Designing a minibinder against a TIGR00266 family protein

The target is a TIGR00266 family protein from the Rhizobium/Agrobacterium group.

Target sequence: MKFNVVGDGDNLLHVSLGLDEEINCESGAMVMMESNLDLKGEMKGGFFSAIGRKLTNGESFFTQSIKANRGNGETLLSPTLPGNIEVLECDRQRQYFLNDGAFLASASAVSVKMRMQSVGRALFGGTGGFFIGQTEGEGLLAVSGFGTTFTLDVDTPPDSPTTIDNTHVVAWDSNLRYELALSTNKSSGLLGSMFNSAISGEGIVTKLSGKGKVIICSRNISSFVSWIGSQVAPSR

Starting binder sequence: SIMDRQLDVLVDLLREQIVGKGRTQKEVIPIMRKLFEANGVIFDSDEEAQEFLSKTYIKAKTILDAQEAEAKLQ

Predicted starting complex, target first:
Amino acid sequence: MKFNVVGDGDNLLHVSLGLDEEINCESGAMVMMESNLDLKGEMKGGFFSAIGRKLTNGESFFTQSIKANRGNGETLLSPTLPGNIEVLECDRQRQYFLNDGAFLASASAVSVKMRMQSVGRALFGGTGGFFIGQTEGEGLLAVSGFGTTFTLDVDTPPDSPTTIDNTHVVAWDSNLRYELALSTNKSSGLLGSMFNSAISGEGIVTKLSGKGKVIICSRNISSFVSWIGSQVAPSR
Amino acid sequence: SIMDRQLDVLVDLLREQIVGKGRTQKEVIPIMRKLFEANGVIFDSDEEAQEFLSKTYIKAKTILDAQEAEAKLQ
Repeated sequence: MKFNVVGDGDNLLHVSLGLDEEINCESGAMVMMESNLDLKGEMKGGFFSAIGRKLTNGESFFTQSIKANRGNGETLLSPTLPGNIEVLECDRQRQYFLNDGAFLASASAVSVKMRMQSVGRALFGGTGGFFIGQTEGEGLLAVSGFGTTFTLDVDTPPDSPTTIDNTHVVAWDSNLRYELALSTNKSSGLLGSMFNSAISGEGIVTKLSGKGKVIICSRNISSFVSWIGSQVAPSR
Repeated sequence: SIMDRQLDVLVDLLREQIVGKGRTQKEVIPIMRKLFEANGVIFDSDEEAQEFLSKTYIKAKTILDAQEAEAKLQ
């Protein structure tokens, strides 16, 4: 199978599948697929009344699958947010952590396990940035970010880590050590700082140390949603 | 976030379980947990799971209640 990033500035993932090849992709990502391909695991419309049966059949409500059951075929996939796509390869030496919302597609042999982070638990707030995925298996992986993506080289010791606003983090090498921490921008003492972070889900940073790569994106989805909300003023 | 993208599915689950079957929050939470775990979510403790699922339930229930109220205006 092949993954190719296409489009200028706002990307699509072009996937070429041979016979019997299968990918997992984000639900709703399919833009176009050729007739040799089948899409499975859609959670749309009249399927909701059978959620219990879907669980027993092993169907996913987070992801869909596309399989070339009848021969070679191609598909175009898009992330939910406008921006860039990065193609990665998982193997015995290369695995990744994925921030919440980064996953777009993978070879079916690549799986992502998601863990809730302690910062989110302790603060009683923020649902968007509190899950981190960890890849397993071997094959192609595609991730996406809001806006333009950049790859940074991290080479920092644990006592002087590279600090990144969590909402700008897409994915990083699993060899890197990471820690999620509260931003120190709030001036209210400890309890006030904890409550502010819990309410907004913002003000979390990702601290990275060791030697490896991190992919970041240029836009902050939380700031964008807040700005949209301020522009859609209620009539009162 | 993963939860925001699947919120419509969760609202429909709650409609089936609450409106259709009359289940309480305490009865629905284990069903939600099974759904998330079947989809690759790993909870490190029961306390972590309960906290996340309770907040997620309230968020989905709020949307469900708004939809049910709107439907009754017809």

All structures and outcomes here come from computational prediction, and none is measured.

Trial 1. The replacements are I2→L and Q6→F, in the binder's first helix. I2 lies against target F62 and M114 and makes a backbone hydrogen bond to D100, while Q6 rests on target F61 and F62. The predicted effect is strongly positive, and this becomes the working design. L2 keeps the old contacts and also reaches target F131, and F6 sits on F62 alone. Added nonpolar surface probably suits this aromatic patch, though neither replacement can be credited separately.

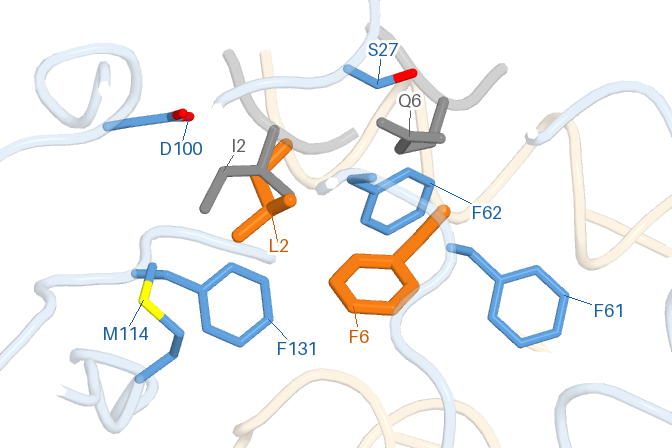
I2→L and Q6→F near target F61, F62, M114 and F131, with old side chains gray, new ones orange and target residues blue. Dashes in these pictures mark polar contacts in a single prediction; some don't hold up in repeat predictions, and the text doesn't count them.

Trial 2. L13→V shortens a first-helix residue touching target I51, and L35→M changes a second-helix residue touching target F61. Predicted affinity is about the same, so the working design stands. V13 meets target L55 instead, M35 spans L55 and F61, and binder D12 picks up I51. The exchanges seem to redistribute nonpolar contact without net benefit.

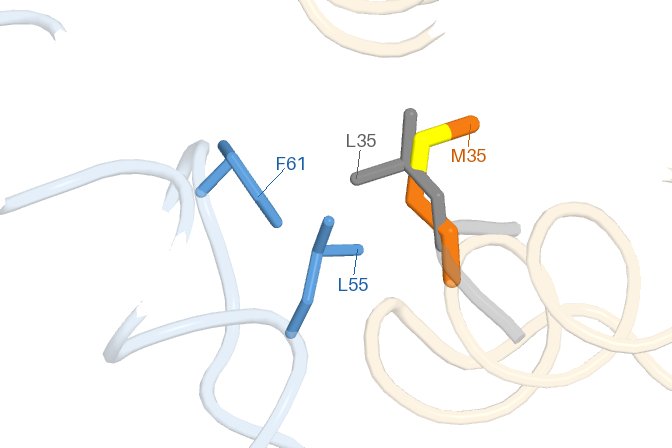
L35→M beside target L55 and F61.

Trial 3. This trial combines V9→Q, L35→F and K59→E. V9, in the first helix, lies on target F61 and F62, L35 touches F61, and K59, in the third helix, grazes target T127. The predicted effect is strongly negative. No reliable binding arrangement emerges, so new contacts cannot be read. A polar glutamine among aromatic rings is a plausible cause, but the other replacements may contribute.

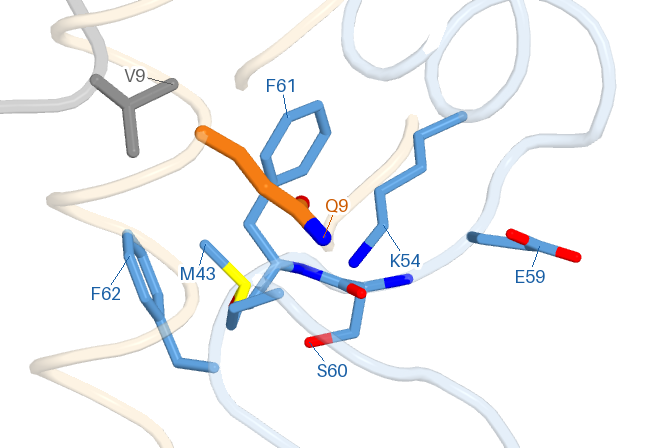
V9→Q near target F61 and F62, with the variant laid onto the earlier design's pose.

Trial 4. S1→L and R5→A alter the binder's N-terminal end. S1 only brushes target D100, whereas R5 forms a salt bridge with target E26, hydrogen-bonds to the F62 backbone and leans on F62. Predicted affinity is much lower. L1 remains marginal, A5 keeps only the nonpolar contact, and binder M3 and E16 also lose contacts. Removing the arginine's polar links is the likeliest explanation, although it is not tested alone.

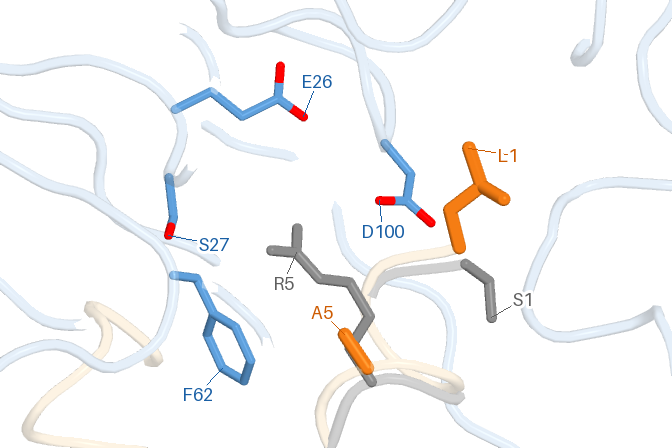
R5→A and S1→L near target E26, F62 and D100.

Trial 5. F6→L replaces the ring resting on target F62, and K59→N replaces a lysine that scarcely reaches target T127. The predicted effect is negative. L6 and N59 keep the same partners, while binder N39 loses its packing against target S60 and binder K55 gains G126 and T127. These shifts offer no clear explanation.

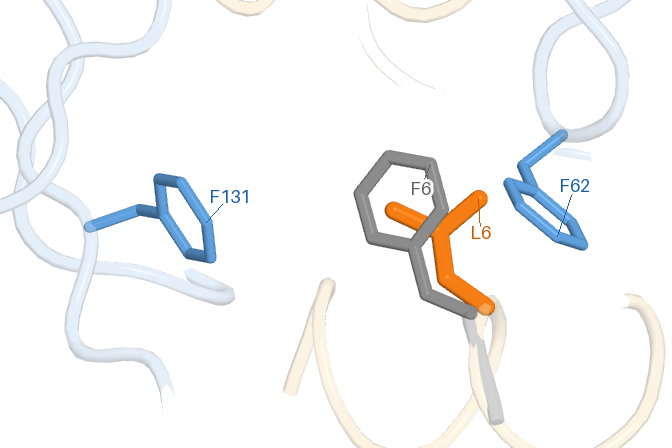
F6→L near target F62 and F131.

Trial 6. Next come L2→I, M3→Q and K34→R. L2 contacts target F62, M114, F131 and D100, its neighbor M3 covers target T127, G129 and F131, and K34, in the second helix, skims target L55. Predicted affinity falls. The binder shifts position, I2 lacks the backbone hydrogen bond to D100, Q3 touches only G128, and R34 stays peripheral. A poorer fit at the start of the first helix is the probable cost.

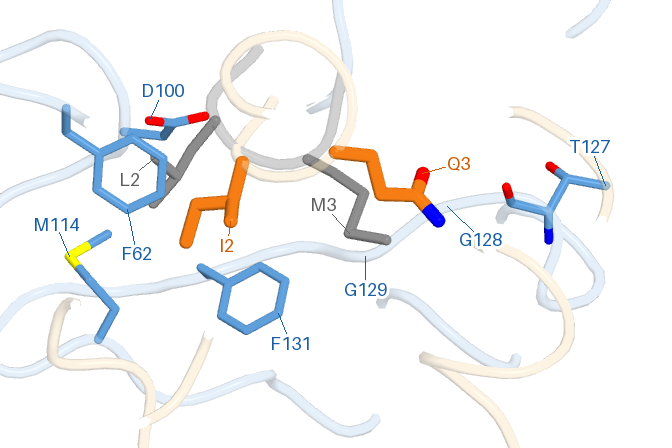
L2→I and M3→Q near target F62, D100, M114, T127 to G129 and F131.

Trial 7. M3→L changes the residue covering target T127, G129 and F131, and L13→H changes the one against target I51. The result is a much lower predicted affinity. L3 only skirts the T127 to G129 loop, H13 has no stable partner, and binder E16 leaves target F48. Both leucine and glutamine at position 3 may lack methionine's combination of reach and nonpolar character, but histidine could also be a poor match for I51.

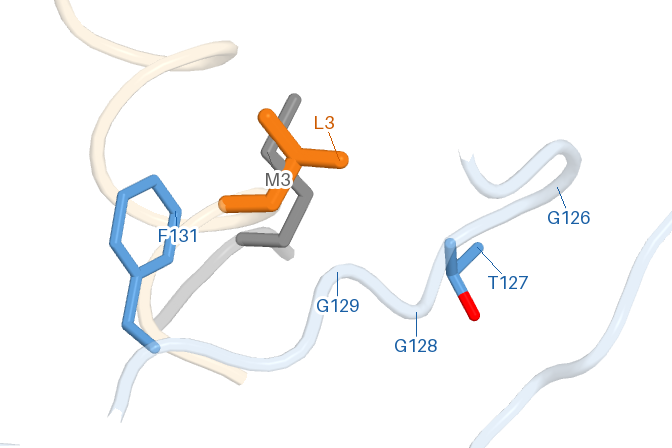
M3→L beside target G126 to G129 and F131.

Trial 8. The pair here is G40→F and F52→L. G40, in the loop after the second helix, makes a backbone-to-backbone hydrogen bond with target M114, and F52, in the third helix, rests on target M116. The predicted effect is negative. Both interactions survive and F40 adds contact with target S60, so the contacts do not explain the loss. The loop may need glycine's flexibility, or leucine may cover M116 less well.

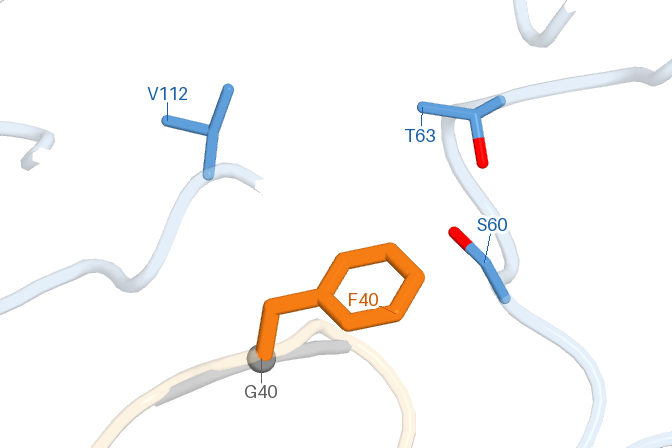
G40→F near target S60, T63 and V112.

Trial 9. F6→M joins L13→V and L35→M, at positions touching target F62, I51 and F61, respectively. Predicted affinity is higher, and all three enter the working design. M6 lies on F61, V13 grazes F48, M35 spans L55 and F61, and binder A38 gains a backbone-to-backbone hydrogen bond with target S60. Since the other two replacements are neutral together in trial 2, the gain points to M6, at least in their company. Its flexible, unbranched chain may fit here better than phenylalanine or leucine.

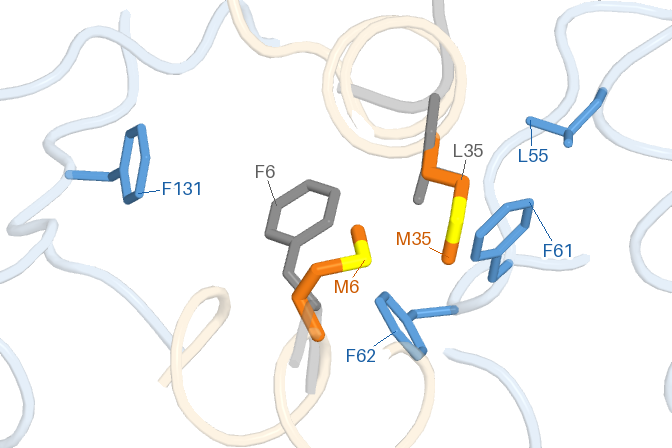
L35→M and F6→M near target L55, F61, F62 and F131.

Trial 10. The replacements are V9→N, K55→E and K59→L. V9 sits on target F61 and F62, while K55 lightly touches target G125 and G126, and K59 brushes T127, N196 and I199. The predicted effect is strongly negative, with no dependable placement of the binder. As in trial 3, an amide at position 9 may be unwelcome among the rings, though both trials also remove K59.

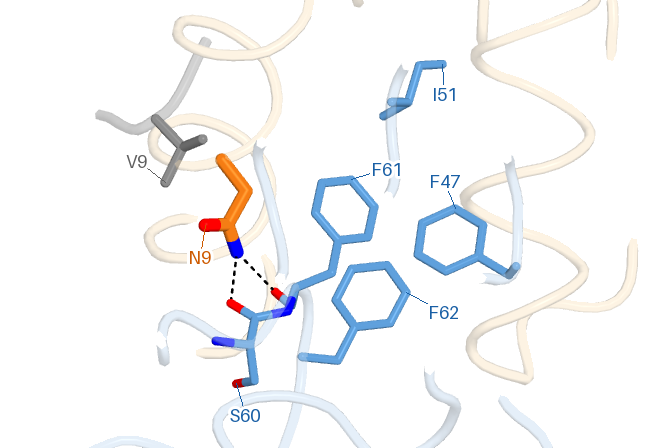
V9→N near target F47, I51, F61 and F62.

Trial 11. M35→Q, D44→Y and E48→Q are made together. M35 bridges target L55 and F61, loop residue D44 just reaches target R115, and E48, in the third helix, lies along target M116. Predicted affinity drops sharply, and the complex is too uncertain to inspect. Glutamine may suit the nonpolar pair poorly, and removing acidic groups near target R115 and R121 could also matter.

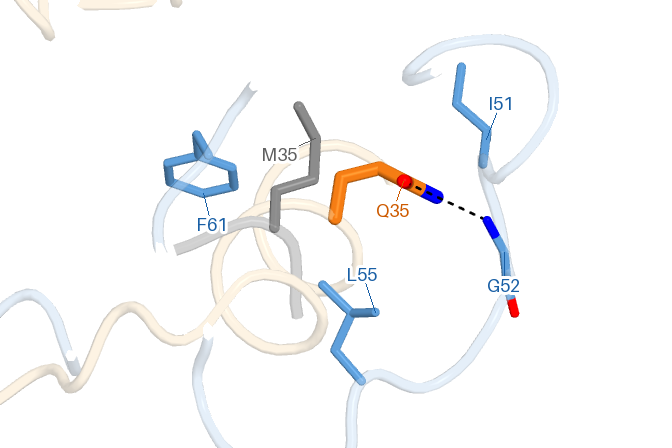
M35→Q near target I51, L55 and F61.

Trial 12. V9→T changes the valine on target F61 and F62, and K34→H changes a lysine with only a glancing contact to target L55. The predicted effect is strongly negative. T9 retains only F61, H34 has no lasting contact, and binder A38 loses its hydrogen bond to S60. Threonine is close to valine in shape, so polarity at position 9 is again the suspect, although H34 cannot be excluded.

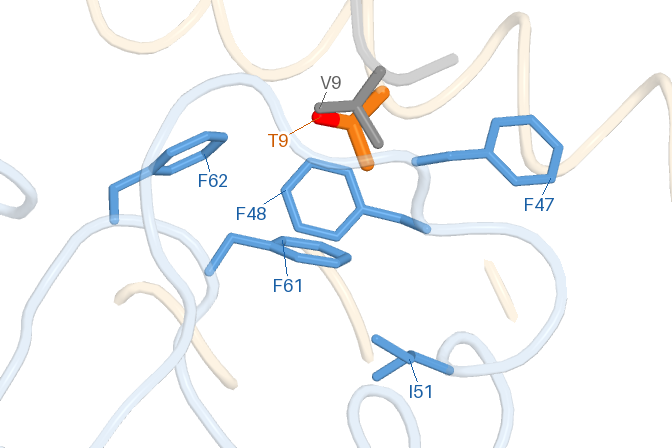
V9→T near target F47, F48, I51, F61 and F62.

Trial 13. This trial makes S1→K and I18→V. S1 brushes target D100 and I199, and I18, in the first helix, has no stable target contact. Predicted affinity rises, and both join the working design. K1 settles against D100, while V18 remains away from the target. A positive charge near the aspartate may help, although no salt bridge is seen and an indirect effect of V18 is possible.

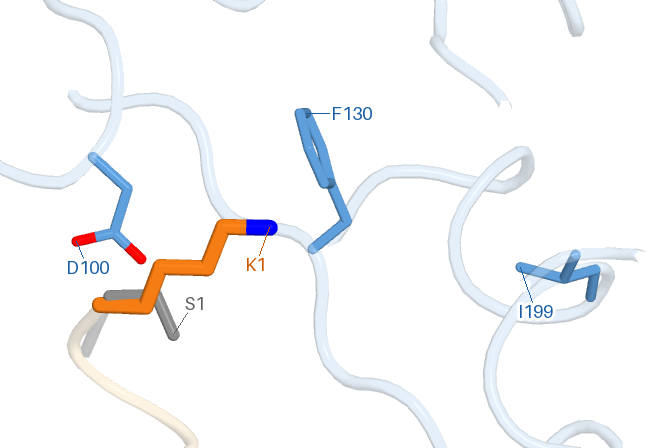
S1→K near target D100, F130 and I199.

Trial 14. The replacements are L2→Y, N39→E and E48→M. L2 contacts target F62, M114, F131 and D100, and E48 touches target M116. N39, in the second helix, lies along target S60 to F62, hydrogen-bonding to S60 and the F61 backbone. Predicted affinity is far lower, and no credible pose results. Glutamate lacks asparagine's side-chain hydrogen-bond donor and brings negative charge near target E59, while tyrosine may crowd position 2. The contributions cannot be separated.

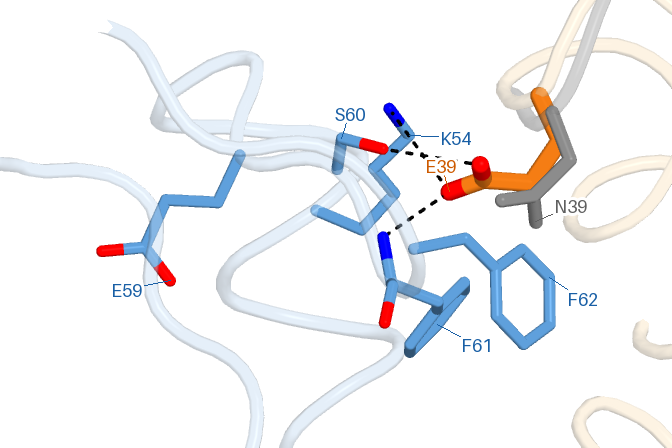
N39→E near target K54 and E59 to F62.

Trial 15. L2→W enlarges the residue against target F62, M114, F131 and D100, and R5→P replaces the arginine that pairs with target E26 and leans on F62. The predicted effect is strongly negative. W2 keeps F131 and the D100 hydrogen bond but loses F62 and M114, and P5 touches only F62. A new salt bridge from binder D44 to target R115 does not compensate. Losing the E26 pairing probably hurts, as in trial 4, and proline may also distort the helix.

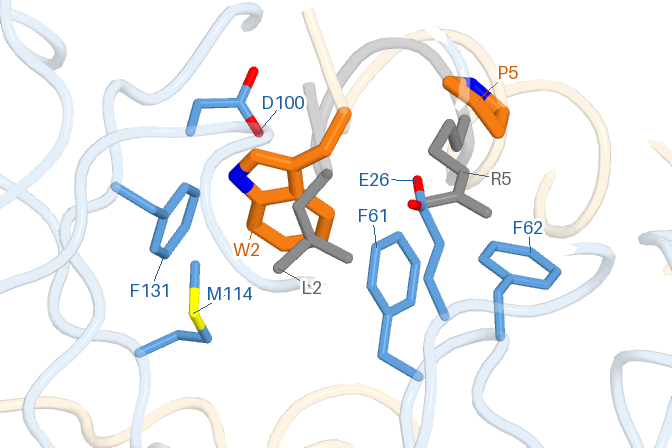
L2→W and R5→P near target E26, F62, D100, M114 and F131.

Trial 16. K1→S restores the original residue where lysine meets target D100, and A38→D changes the second-helix residue whose backbone bonds to target S60. Predicted affinity is much lower. S1 moves to target S200, D38 touches G58 and loses the S60 bond, and binder M6 and N39 lose their packing on F61. The loss outweighs the gain in trial 13, suggesting that aspartate adds its own penalty, perhaps through repulsion from target E59.

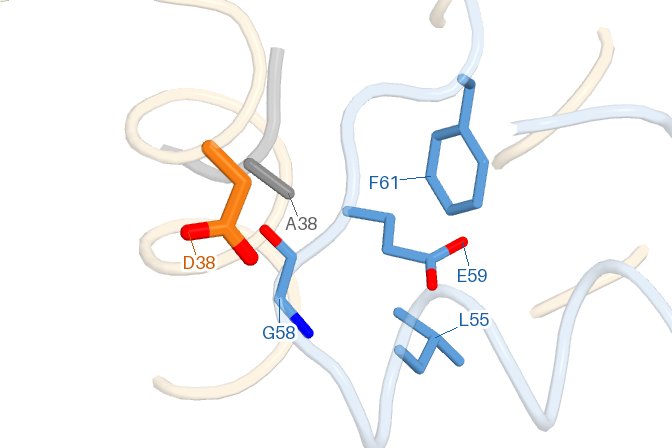
A38→D near target L55, G58, E59 and F61.

The best design overall is the working design from trial 13, carrying S1→K, I2→L, Q6→M, L13→V, I18→V and L35→M. Its predicted affinity is much higher than that of the starting design, and its interface is modelled with confidence.

Final binder sequence: KLMDRMLDVLVDVLREQVVGKGRTQKEVIPIMRKMFEANGVIFDSDEEAQEFLSKTYIKAKTILDAQEAEAKLQ

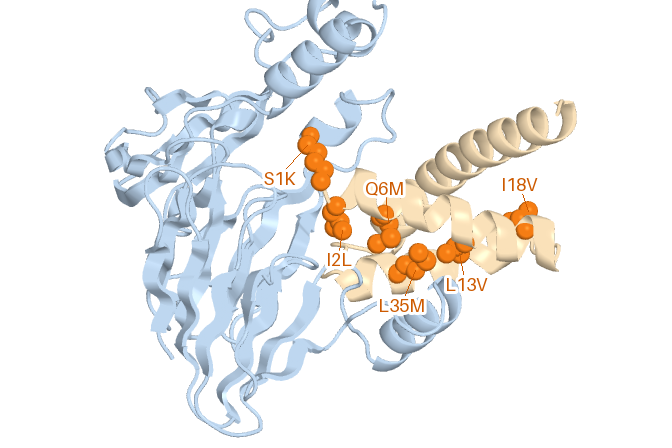
The whole final complex, with the target pale blue, the binder pale orange and side chains that differ from the start as orange spheres.

The predictions favor a binder that covers target F61, F62, M114 and F131 with medium-sized nonpolar side chains: leucine at binder position 2, methionine at 6, valine at 9, and methionine or leucine at 35. Methionine at 3 is favored beside the target's G129 loop. Around this patch, the preferred residues are arginine at 5 for target E26, asparagine at 39 for S60 and the F61 backbone, and possibly lysine at 1 for D100. Binder A38 bonds through its backbone to target S60, as G40 and I42 do to M114, while F52 covers M116 and F131.

The predictions disfavor polar residues at 9, large aromatics at 2, loss of the arginine at 5, and acidic residues at 38 or 39. Every trial changes several positions at once, so each of these preferences remains an inference.